# Mutating an antibody Fv against a bacterial Ig-like domain protein

The target was a bacterial Ig-like domain-containing protein from a Pseudonocardiales bacterium.

Target sequence: MIQVPLPFGLGGFAISVANVSPTNAAGTVQFKDNGTNIDGPVRVFGGVAVGPFTTLRAGQHSVTAVFTPSDPTKFKSSTSNTVTFRF

Starting Fv: VH: EVQLVESGGDLVKPGGSLKLSCAASGFTFDDKVMSWVRQTPDKRLEWVATILGDGSTTYYPDTVKGRFTISRDNAKNTLYLQMSSLKSEDTAMYYCTRGTGYYYVRGSPFYYWGQGTSVTVSS VL: NIMMTQSPSSLAVSAGEKVTMNCKSSQSLLLFDGLMDALAWYQQKPGQSPKLLIYWASIQFSGVPDRFTGSGSGTDFTLTISSVQTEDLAVYYCHQSLRLNSPTFGGGTKLEIK

This is the structural model for those sequences.
């Protein structure tokens, strides 16, 4: 998770990063903040998905990532652990 | 899926008034910066107005300041543009846009655009 | 205001060819001591609204095909389409967001497919 907090409680900038195993699993990742989608799904490249730049309100954030494989016969969908932080 | 649907575009005479609406769905509306961007008949794009998620702060270029008012009703998930003292130069397709999130910061593009509503100001 | 100048105004290429188009700003768009540029690219297909392709000069927005890449820094920026598809027929606009009270767009580059 890459986070760039704003000064003095204005909330923060967030760029979410997910690692997907194995590294050859093709698909997309949907990032969520407090259960709500952070924009649209992003493609996985080399086992990594990088979410869009997002400006978030001050307060507590719980971020998750949901992987959806391009070929569900080869790989299963999965959900990341929750990353919790405060701005 | 983010959806933005504009309405209220019409043919009006110079000096007239018009109120545009933008119905938003597919995201948490009340914590997102929203903007209006217009496209003139020569296809040039021009920013028109921006409003913060809570409606507390608005921004306008000098070309529309004092004539246009951006507002929002967060209970209805609707963005508005009240236009008055309309000029022929205001003829354009008006797009509703959603920004990067809660703050209006330098370097932020317009992430999502509606389909637009057409305004024609003509005698 | 920061003027944004795009070139060429139009071009025509065959499908599969590489396309490069330019955007120049009248002032530097660098932010945060050079960390990023306040520059975005939009695609507008015939009869459609603009769609974001690239922000911060080089970062692809969600759902954008890999063939679209942005490069450049400061005042000189480039959008490249590595292998043009027929659905890439559009006008492409650059946009600066360095000035919150005066974001401005380039005049566009029209891409046609022969």
């Amino acid at each position: 998770m890459i986070q760039v907090p704003l000064p003095f409680g204005l909330g923060g900038f967030a760029i979410s990063v997910a690692n997907v195993s194995p590294t050859n699993a093709a698909g997309t990742v949907q990032f969520k903040d407090n259960g709500t989608n952070i924009d649209g799904p992003v493609r996985v490249f080399g086992g990594v998905a990088v979410g869009p730049f997002t400006t978030l309100r001050a307060g507590q954030h719980s971020v998750t990532a949901v992987f959806t494989p391009s070929d569900p016969t080869k790989f299963k969908s999965s959900t990341s652990n929750t990353v919790t932080f405060r701005f | 899926e983010v959806q933005l649907v504009e309405s209220g575009g019409d043919l009006v005479k110079p000096g007239g008034s018009l109120k545009l609406s933008c119905a938003a769905s597919g995201f948490t509306f009340d914590d997102k910066v929203m903007s209006w961007v217009r496209q003139t008949p020569d296809k040039r794009l021009e920013w028109v107005a921006t409003i913060l998620g809570d409606g507390s702060t608005t921004y306008y270029p000098d070309t529309v300041k004092g004539r246009f008012t951006i507002s929002r009703d967060n209970a209805k998930n609707t963005l508005y543009l009240q236009m008055s003292s309309l000029k022929s130069e205001d003829t354009a397709m008006y797009y509703c846009t959603r920004g990067t999130g809660y703050y209006y910061v330098r370097g932020s593009p317009f992430y999502y655009w509606g389909q637009g509503t057409s305004v024609t100001v003509s005698s | 205001n920061i003027m944004m100048t795009q070139s060429p105004s139009s071009l025509a290429v065959s499908a599969g060819e590489k396309v490069t188009m330019n955007c120049k700003s009248s002032q530097s768009l660098l932010l945060f001591d050079g960390l990023m540029d306040a520059l975005a690219w939009y695609q507008q297909k015939p009869g459609q609204s603009p769609k974001l392709l690239i922000y911060w000069a080089s970062i692809q927005f969600s759902g954008v095909p890999d063939r679209f890449t942005g490069s450049g820094s400061g005042t000189d920026f480039t959008l490249t389409i590595s292998s043009v598809q027929t659905e890439d027929l559009a006008v492409y606009y650059c946009h600066q967001s360095l000035r919150l009270n005066s974001p401005t767009f380039g005049g566009g580059t029209k891409l046609e497919i022969k």

All structures and binding effects described here, however plausible, were predicted rather than measured.

## H:Y103D

H:Y103D was predicted to bind more weakly than the starting design, the first reference. (H: and L: mark the antibody's heavy and light chains, target residues have no prefix, and each chain is numbered sequentially.) This CDR-H3 tyrosine had lain against L6, L10, T55 and L56 and hydrogen-bonded to the L10 backbone. The variant could not be placed reliably, but a short, charged aspartate probably suited that leucine-rich patch poorly.

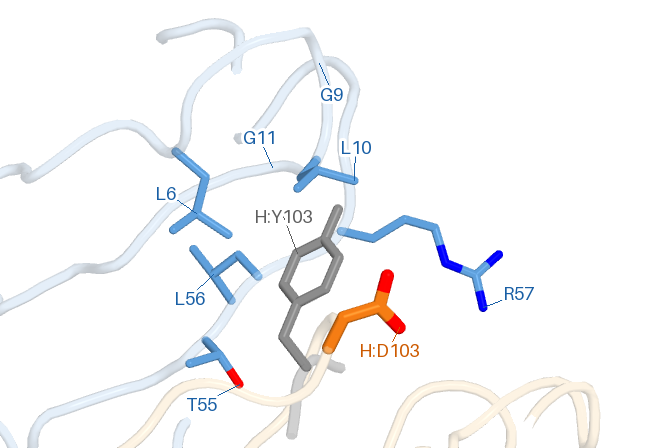
H:Y103D overlaid on the reference pose, with the old side chain gray, the new one orange, and target residues including L6, L10, T55 and L56 blue. Each close-up shows one of several predicted models, with close polar atoms joined by dashes; the text counts only contacts that most of the models share.

## H:D31I/H:T100L

H:D31I/H:T100L scored below the reference. H:D31 in CDR-H1 had only grazed R57, whereas H:T100 in CDR-H3 had rested on F53 and hydrogen-bonded to T55. Leucine adds bulk and lacks a hydroxyl, which may have mattered, but the modelled complex was too uncertain to show this.

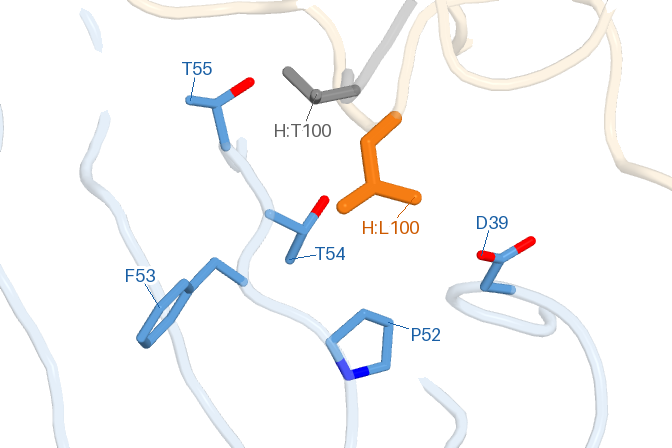
H:T100L with target residues D39 and P52 through T55.

## H:Y102W/H:S108A/H:Y111M/L:Y55V

This combination was computed to be unfavorable. H:Y102 had run alongside T55 to R57, and H:S108 had just reached F53. H:Y111 and the framework residue L:Y55 had both hydrogen-bonded to the F53 backbone, a job that methionine and valine side chains are ill equipped for. No dependable structure emerged, and no single mutation could be blamed.

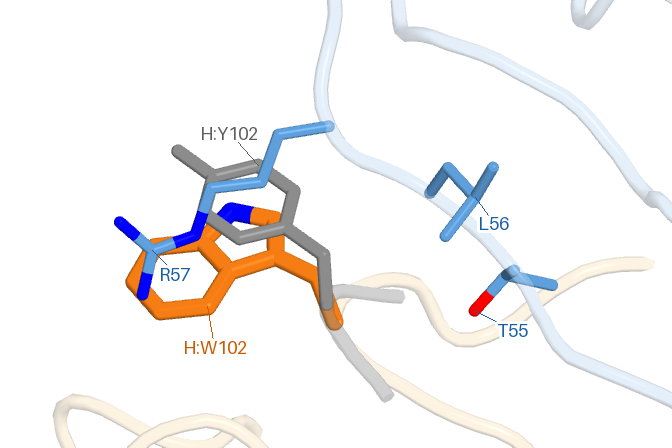
H:Y102W beside target T55, L56 and R57.

## H:T100D/H:V105G

By the model, H:T100D/H:V105G was less likely to bind. H:V105 had covered F13 and F53, and H:T100 had also contacted F53. The new geometry was unresolved, but removing a hydrophobic side chain while placing a charge near those rings was plausibly costly.

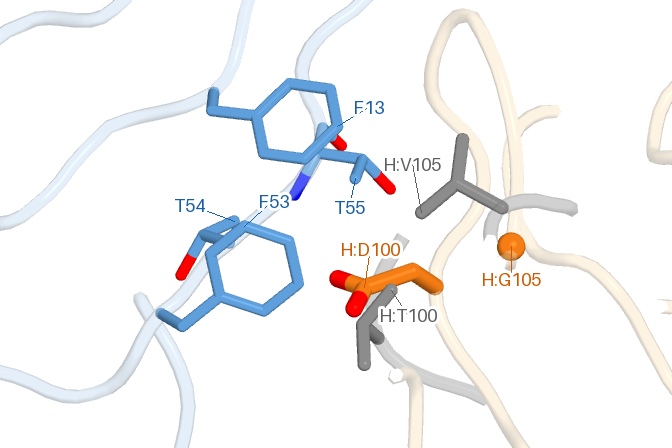
H:T100D/H:V105G overlaid on the reference pose near target F13, F53, T54 and T55.

## H:D31A/L:S62W

H:D31A/L:S62W was predicted to bind much more tightly and became the reference. In CDR-L2, L:S62 had hydrogen-bonded to the P41 backbone, and tryptophan instead spread across D39, G40 and P41. A glycine-proline stretch can offer a good resting surface for a broad, flat ring.

H:A31 remained at the fringe of R57, while neighboring H:D30 gained a salt bridge to that arginine. The backbone hydrogen bonding of H:T100 shifted from T55 to T54. The tryptophan looked like the main contributor, although it was never tested alone.

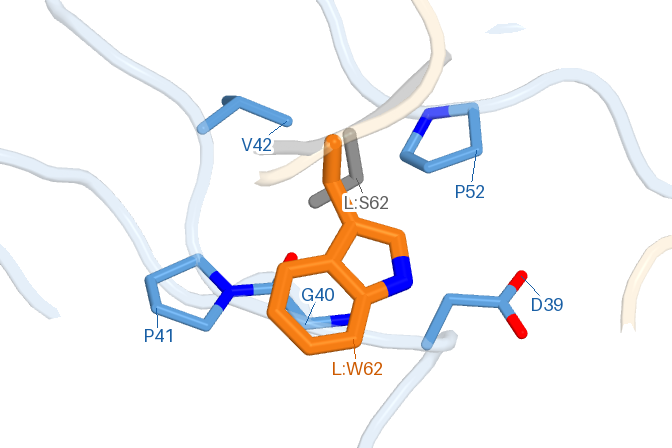
L:S62W with target D39, G40, P41, V42 and P52.

## H:Y111L/L:Y55R

H:Y111L/L:Y55R scored far below the new reference. Both tyrosines lost their hydrogen bonds to the F53 backbone. The leucine scarcely reached D39, where H:Y111 had packed, and the arginine only brushed P52 and F53. Nearby hydrophobic contacts from H:V105 and L:W56 also dropped away, and new hydrogen bonds from H:T28 and H:D30 apparently did not compensate.

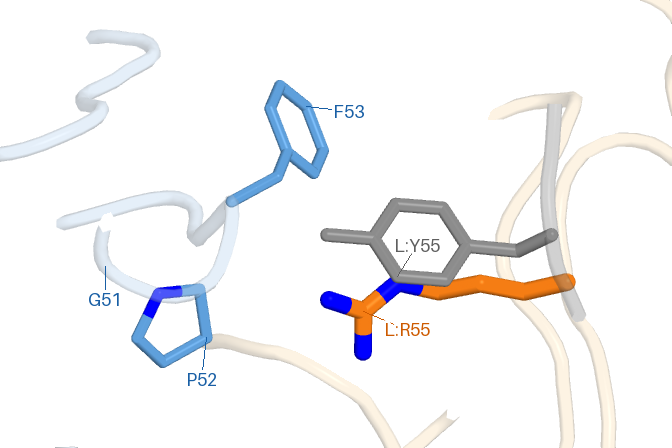
L:Y55R next to target G51, P52 and F53.

## H:A31L/H:Y111F

This pair was predicted to be very harmful. H:F111 still lay against D39 but, lacking the hydroxyl, no longer bonded to the F53 backbone. H:L31 settled against R57, and the salt bridge from H:D30 to R57 disappeared. Either loss could have driven the result, since both sites gave up a polar interaction.

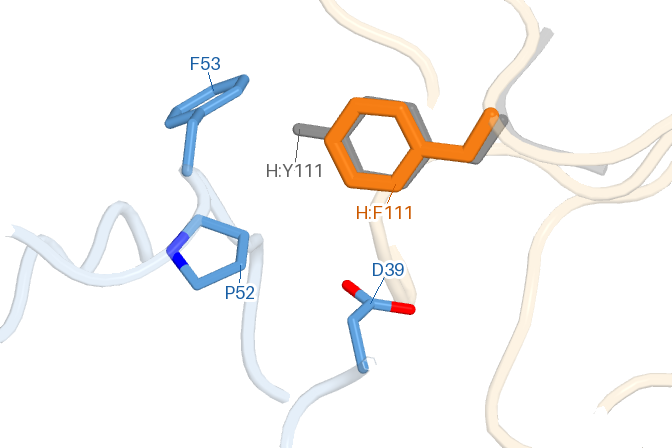
H:Y111F with target D39, P52 and F53.

## H:D30E/H:G101I/H:Y102K/H:V105I

Together these mutations were computed to be strongly unfavorable. In the reference, H:D30 had paired with R57, H:G101 had skirted T54 and T55, H:Y102 had bonded backbone to backbone with T55, and H:V105 had contacted F13, F53 and T55. Swapping a flexible glycine for a branched residue might have distorted that backbone pairing, but there was no trustworthy structure to check.

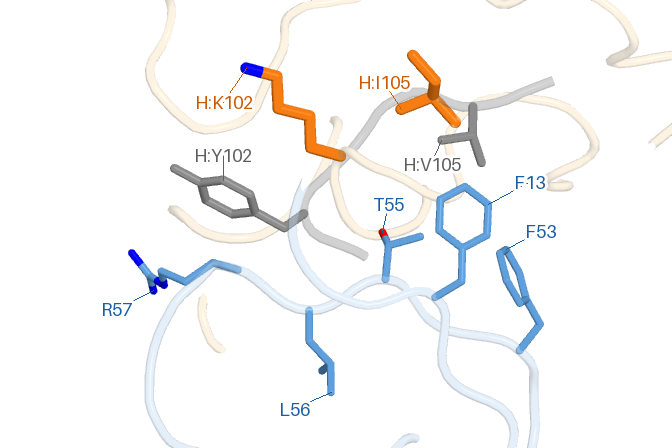
H:V105I and H:Y102K overlaid on the reference pose near target F13, F53 and T55 through R57.

## H:Y103V

H:Y103V alone was predicted to bind far more weakly. Valine kept the backbone hydrogen bond and packing at T55, but lost the tyrosine's packing and hydrogen bonds at L10 and G11. Added backbone bonding from H:T100 and H:G101 to T55 did not rescue it. Taken with the aspartate result, this suggested that short side chains fit the position poorly.

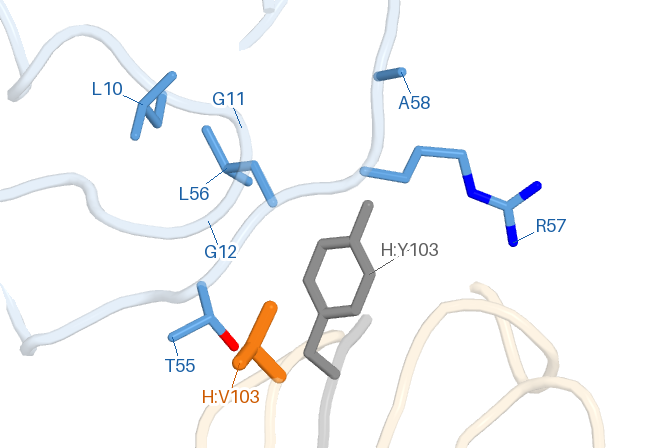
H:Y103V with target L10 through G12 and T55 through A58.

## L:W56M

L:W56M scored above the reference and was carried forward. The CDR-L2 tryptophan had contacted I15 and F53, whereas methionine lay against F13 and F53. Its flexible, sulfur-containing chain may have fitted those rings better than a rigid indole did.

The heavy chain adjusted too. H:T100 moved its packing from F53 to F13, and H:D30 and H:G101 gained backbone hydrogen bonds to R57 and T55, respectively. H:V105 lost its packing with F53, as did H:Y111 with D39.

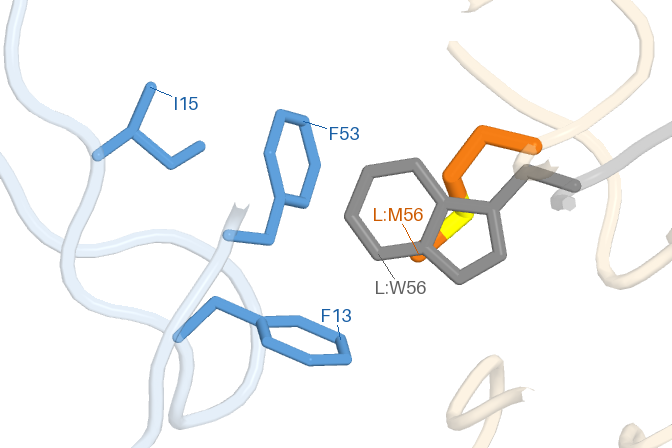
L:W56M among target F13, I15 and F53.

## H:T100S

H:T100S was predicted to be harmful. Serine preserved the backbone hydrogen bond to T54 but lost the contact with F13, presumably for want of threonine's methyl group. Hydrogen bonds from H:G101 to T55 and from L:Q60 to R43 were also lost.

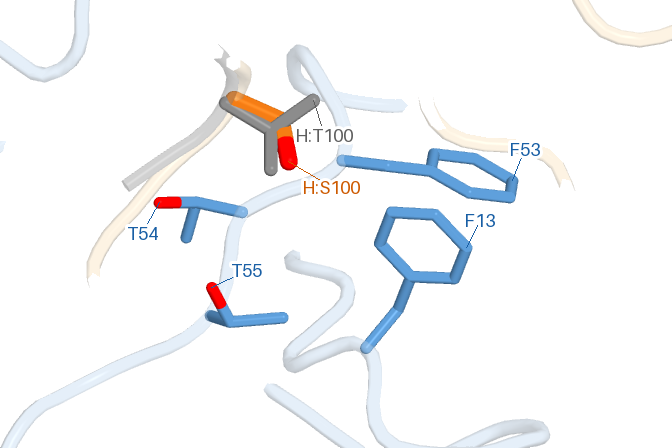
H:T100S with target F13, F53, T54 and T55.

## H:T100S/H:Y104A

H:T100S/H:Y104A was much less likely to bind, by the model, and no clear binding orientation emerged. The drop exceeded that for H:T100S alone, pointing to an added cost from H:Y104A. Because H:Y104 had made no consistent target contact, its ring may have helped hold CDR-H3 in shape.

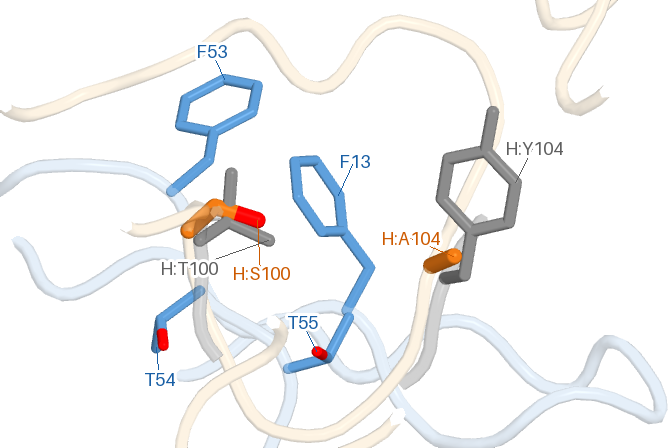
H:T100S/H:Y104A with target F13 and F53 through T55.

## H:A31D/L:S102R

H:A31D/L:S102R scored far below the reference. The restored H:D31 only skimmed R57, as alanine had, and neither serine nor arginine at L:102 in CDR-L3 engaged the target consistently. The contacts did not explain this result.

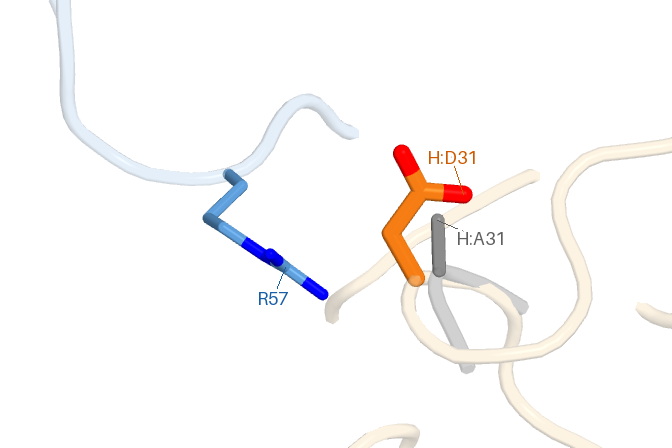
H:A31D beside target R57.

## H:A31D/H:T100S/H:Y103R/L:L30K

This variant was predicted to bind more tightly and became the reference. Here H:D31 formed a salt bridge with R57, joining H:D30. H:R103 kept the backbone hydrogen bond and packing at T55, though not the tyrosine's contact with L56, and its long chain may have been a better substitute than aspartate or valine. H:S100 retained the bond to T54, while L:K30 in CDR-L1 made no lasting contact. Packing of H:V105 with T55 and of L:F32 with F13 was lost.

The new salt bridge was a plausible source of the gain, but no variant isolated it. Both H:A31D and H:T100S had appeared in losing variants, so a mutation's earlier showing was an unreliable guide to a new combination.

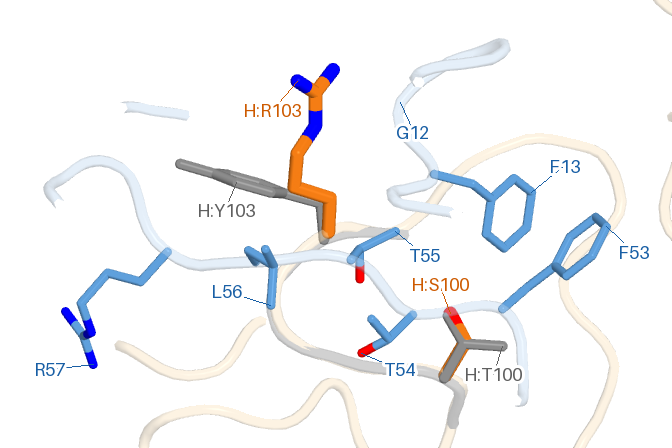
H:Y103R and H:T100S with target G12, F13 and F53 through R57.

## H:R98H/H:Y111L/H:Y112R/L:F32G

This set was computed to be highly unfavorable. H:R98 had formed a salt bridge with D39, H:Y112 had hydrogen-bonded to and leaned on the same aspartate, H:Y111 had held the F53 backbone, and L:F32 had covered L10 and G11. The variant's placement was uncertain. Histidine is mostly neutral and the other replacements removed aromatic rings, so several anchors probably weakened at once.

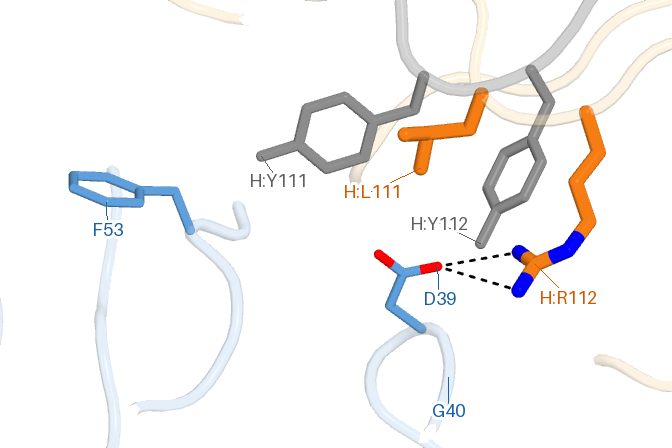
H:Y112R and H:Y111L with target D39, G40 and F53.

## The final design and what the target favored

The best design was the H:A31D/H:T100S/H:Y103R/L:L30K variant, which also inherited L:S62W and L:W56M. With H:D31 restored, its net change from the start was H:T100S/H:Y103R/L:L30K/L:W56M/L:S62W. It was predicted to bind far more tightly than the starting Fv, and its interface was modelled with confidence.

Final Fv: VH: EVQLVESGGDLVKPGGSLKLSCAASGFTFDDKVMSWVRQTPDKRLEWVATILGDGSTTYYPDTVKGRFTISRDNAKNTLYLQMSSLKSEDTAMYYCTRGSGYRYVRGSPFYYWGQGTSVTVSS VL: NIMMTQSPSSLAVSAGEKVTMNCKSSQSLKLFDGLMDALAWYQQKPGQSPKLLIYMASIQFWGVPDRFTGSGSGTDFTLTISSVQTEDLAVYYCHQSLRLNSPTFGGGTKLEIK

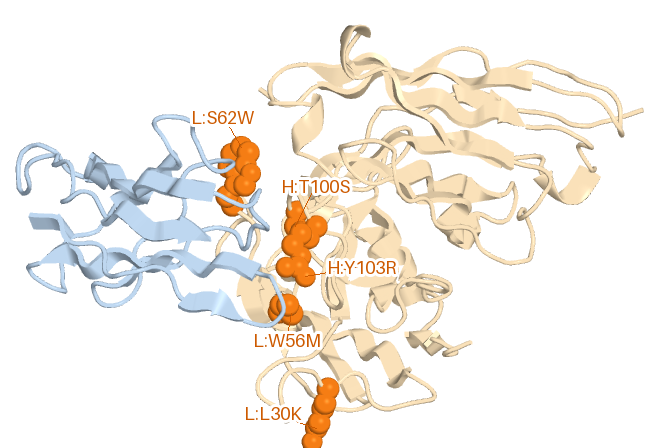
The whole final complex, with the target pale blue, the antibody pale orange, and side chains that differ from the start as orange spheres.

The predictions favored hydrophobic cover over F13 and F53, supplied by methionine at L:56 with help from H:V105, L:M36 and L:I59, and a broad aromatic ring at L:62 over D39 to P41. They also favored tyrosines at H:111 and L:55, whose hydroxyls could reach the F53 backbone, and a CDR-H3 that hydrogen-bonded along T54 and T55 through H:100, H:102 and H:103. Around this center, the preferred design matched the target's charges, with H:D30 and H:D31 at R57, H:R98 at D39 (supported by H:Y112), and L:D66 at R43.

The predictions disfavored short side chains at H:103, where tyrosine or, in the final combination, arginine served. They also went against every variant that replaced H:Y111, L:Y55, H:Y102, H:Y104 or H:V105, although those changes always came with others. At H:100 they favored a small hydroxyl-bearing residue, with threonine ahead of serine in the direct comparison, while variants carrying leucine or aspartate there scored below their reference.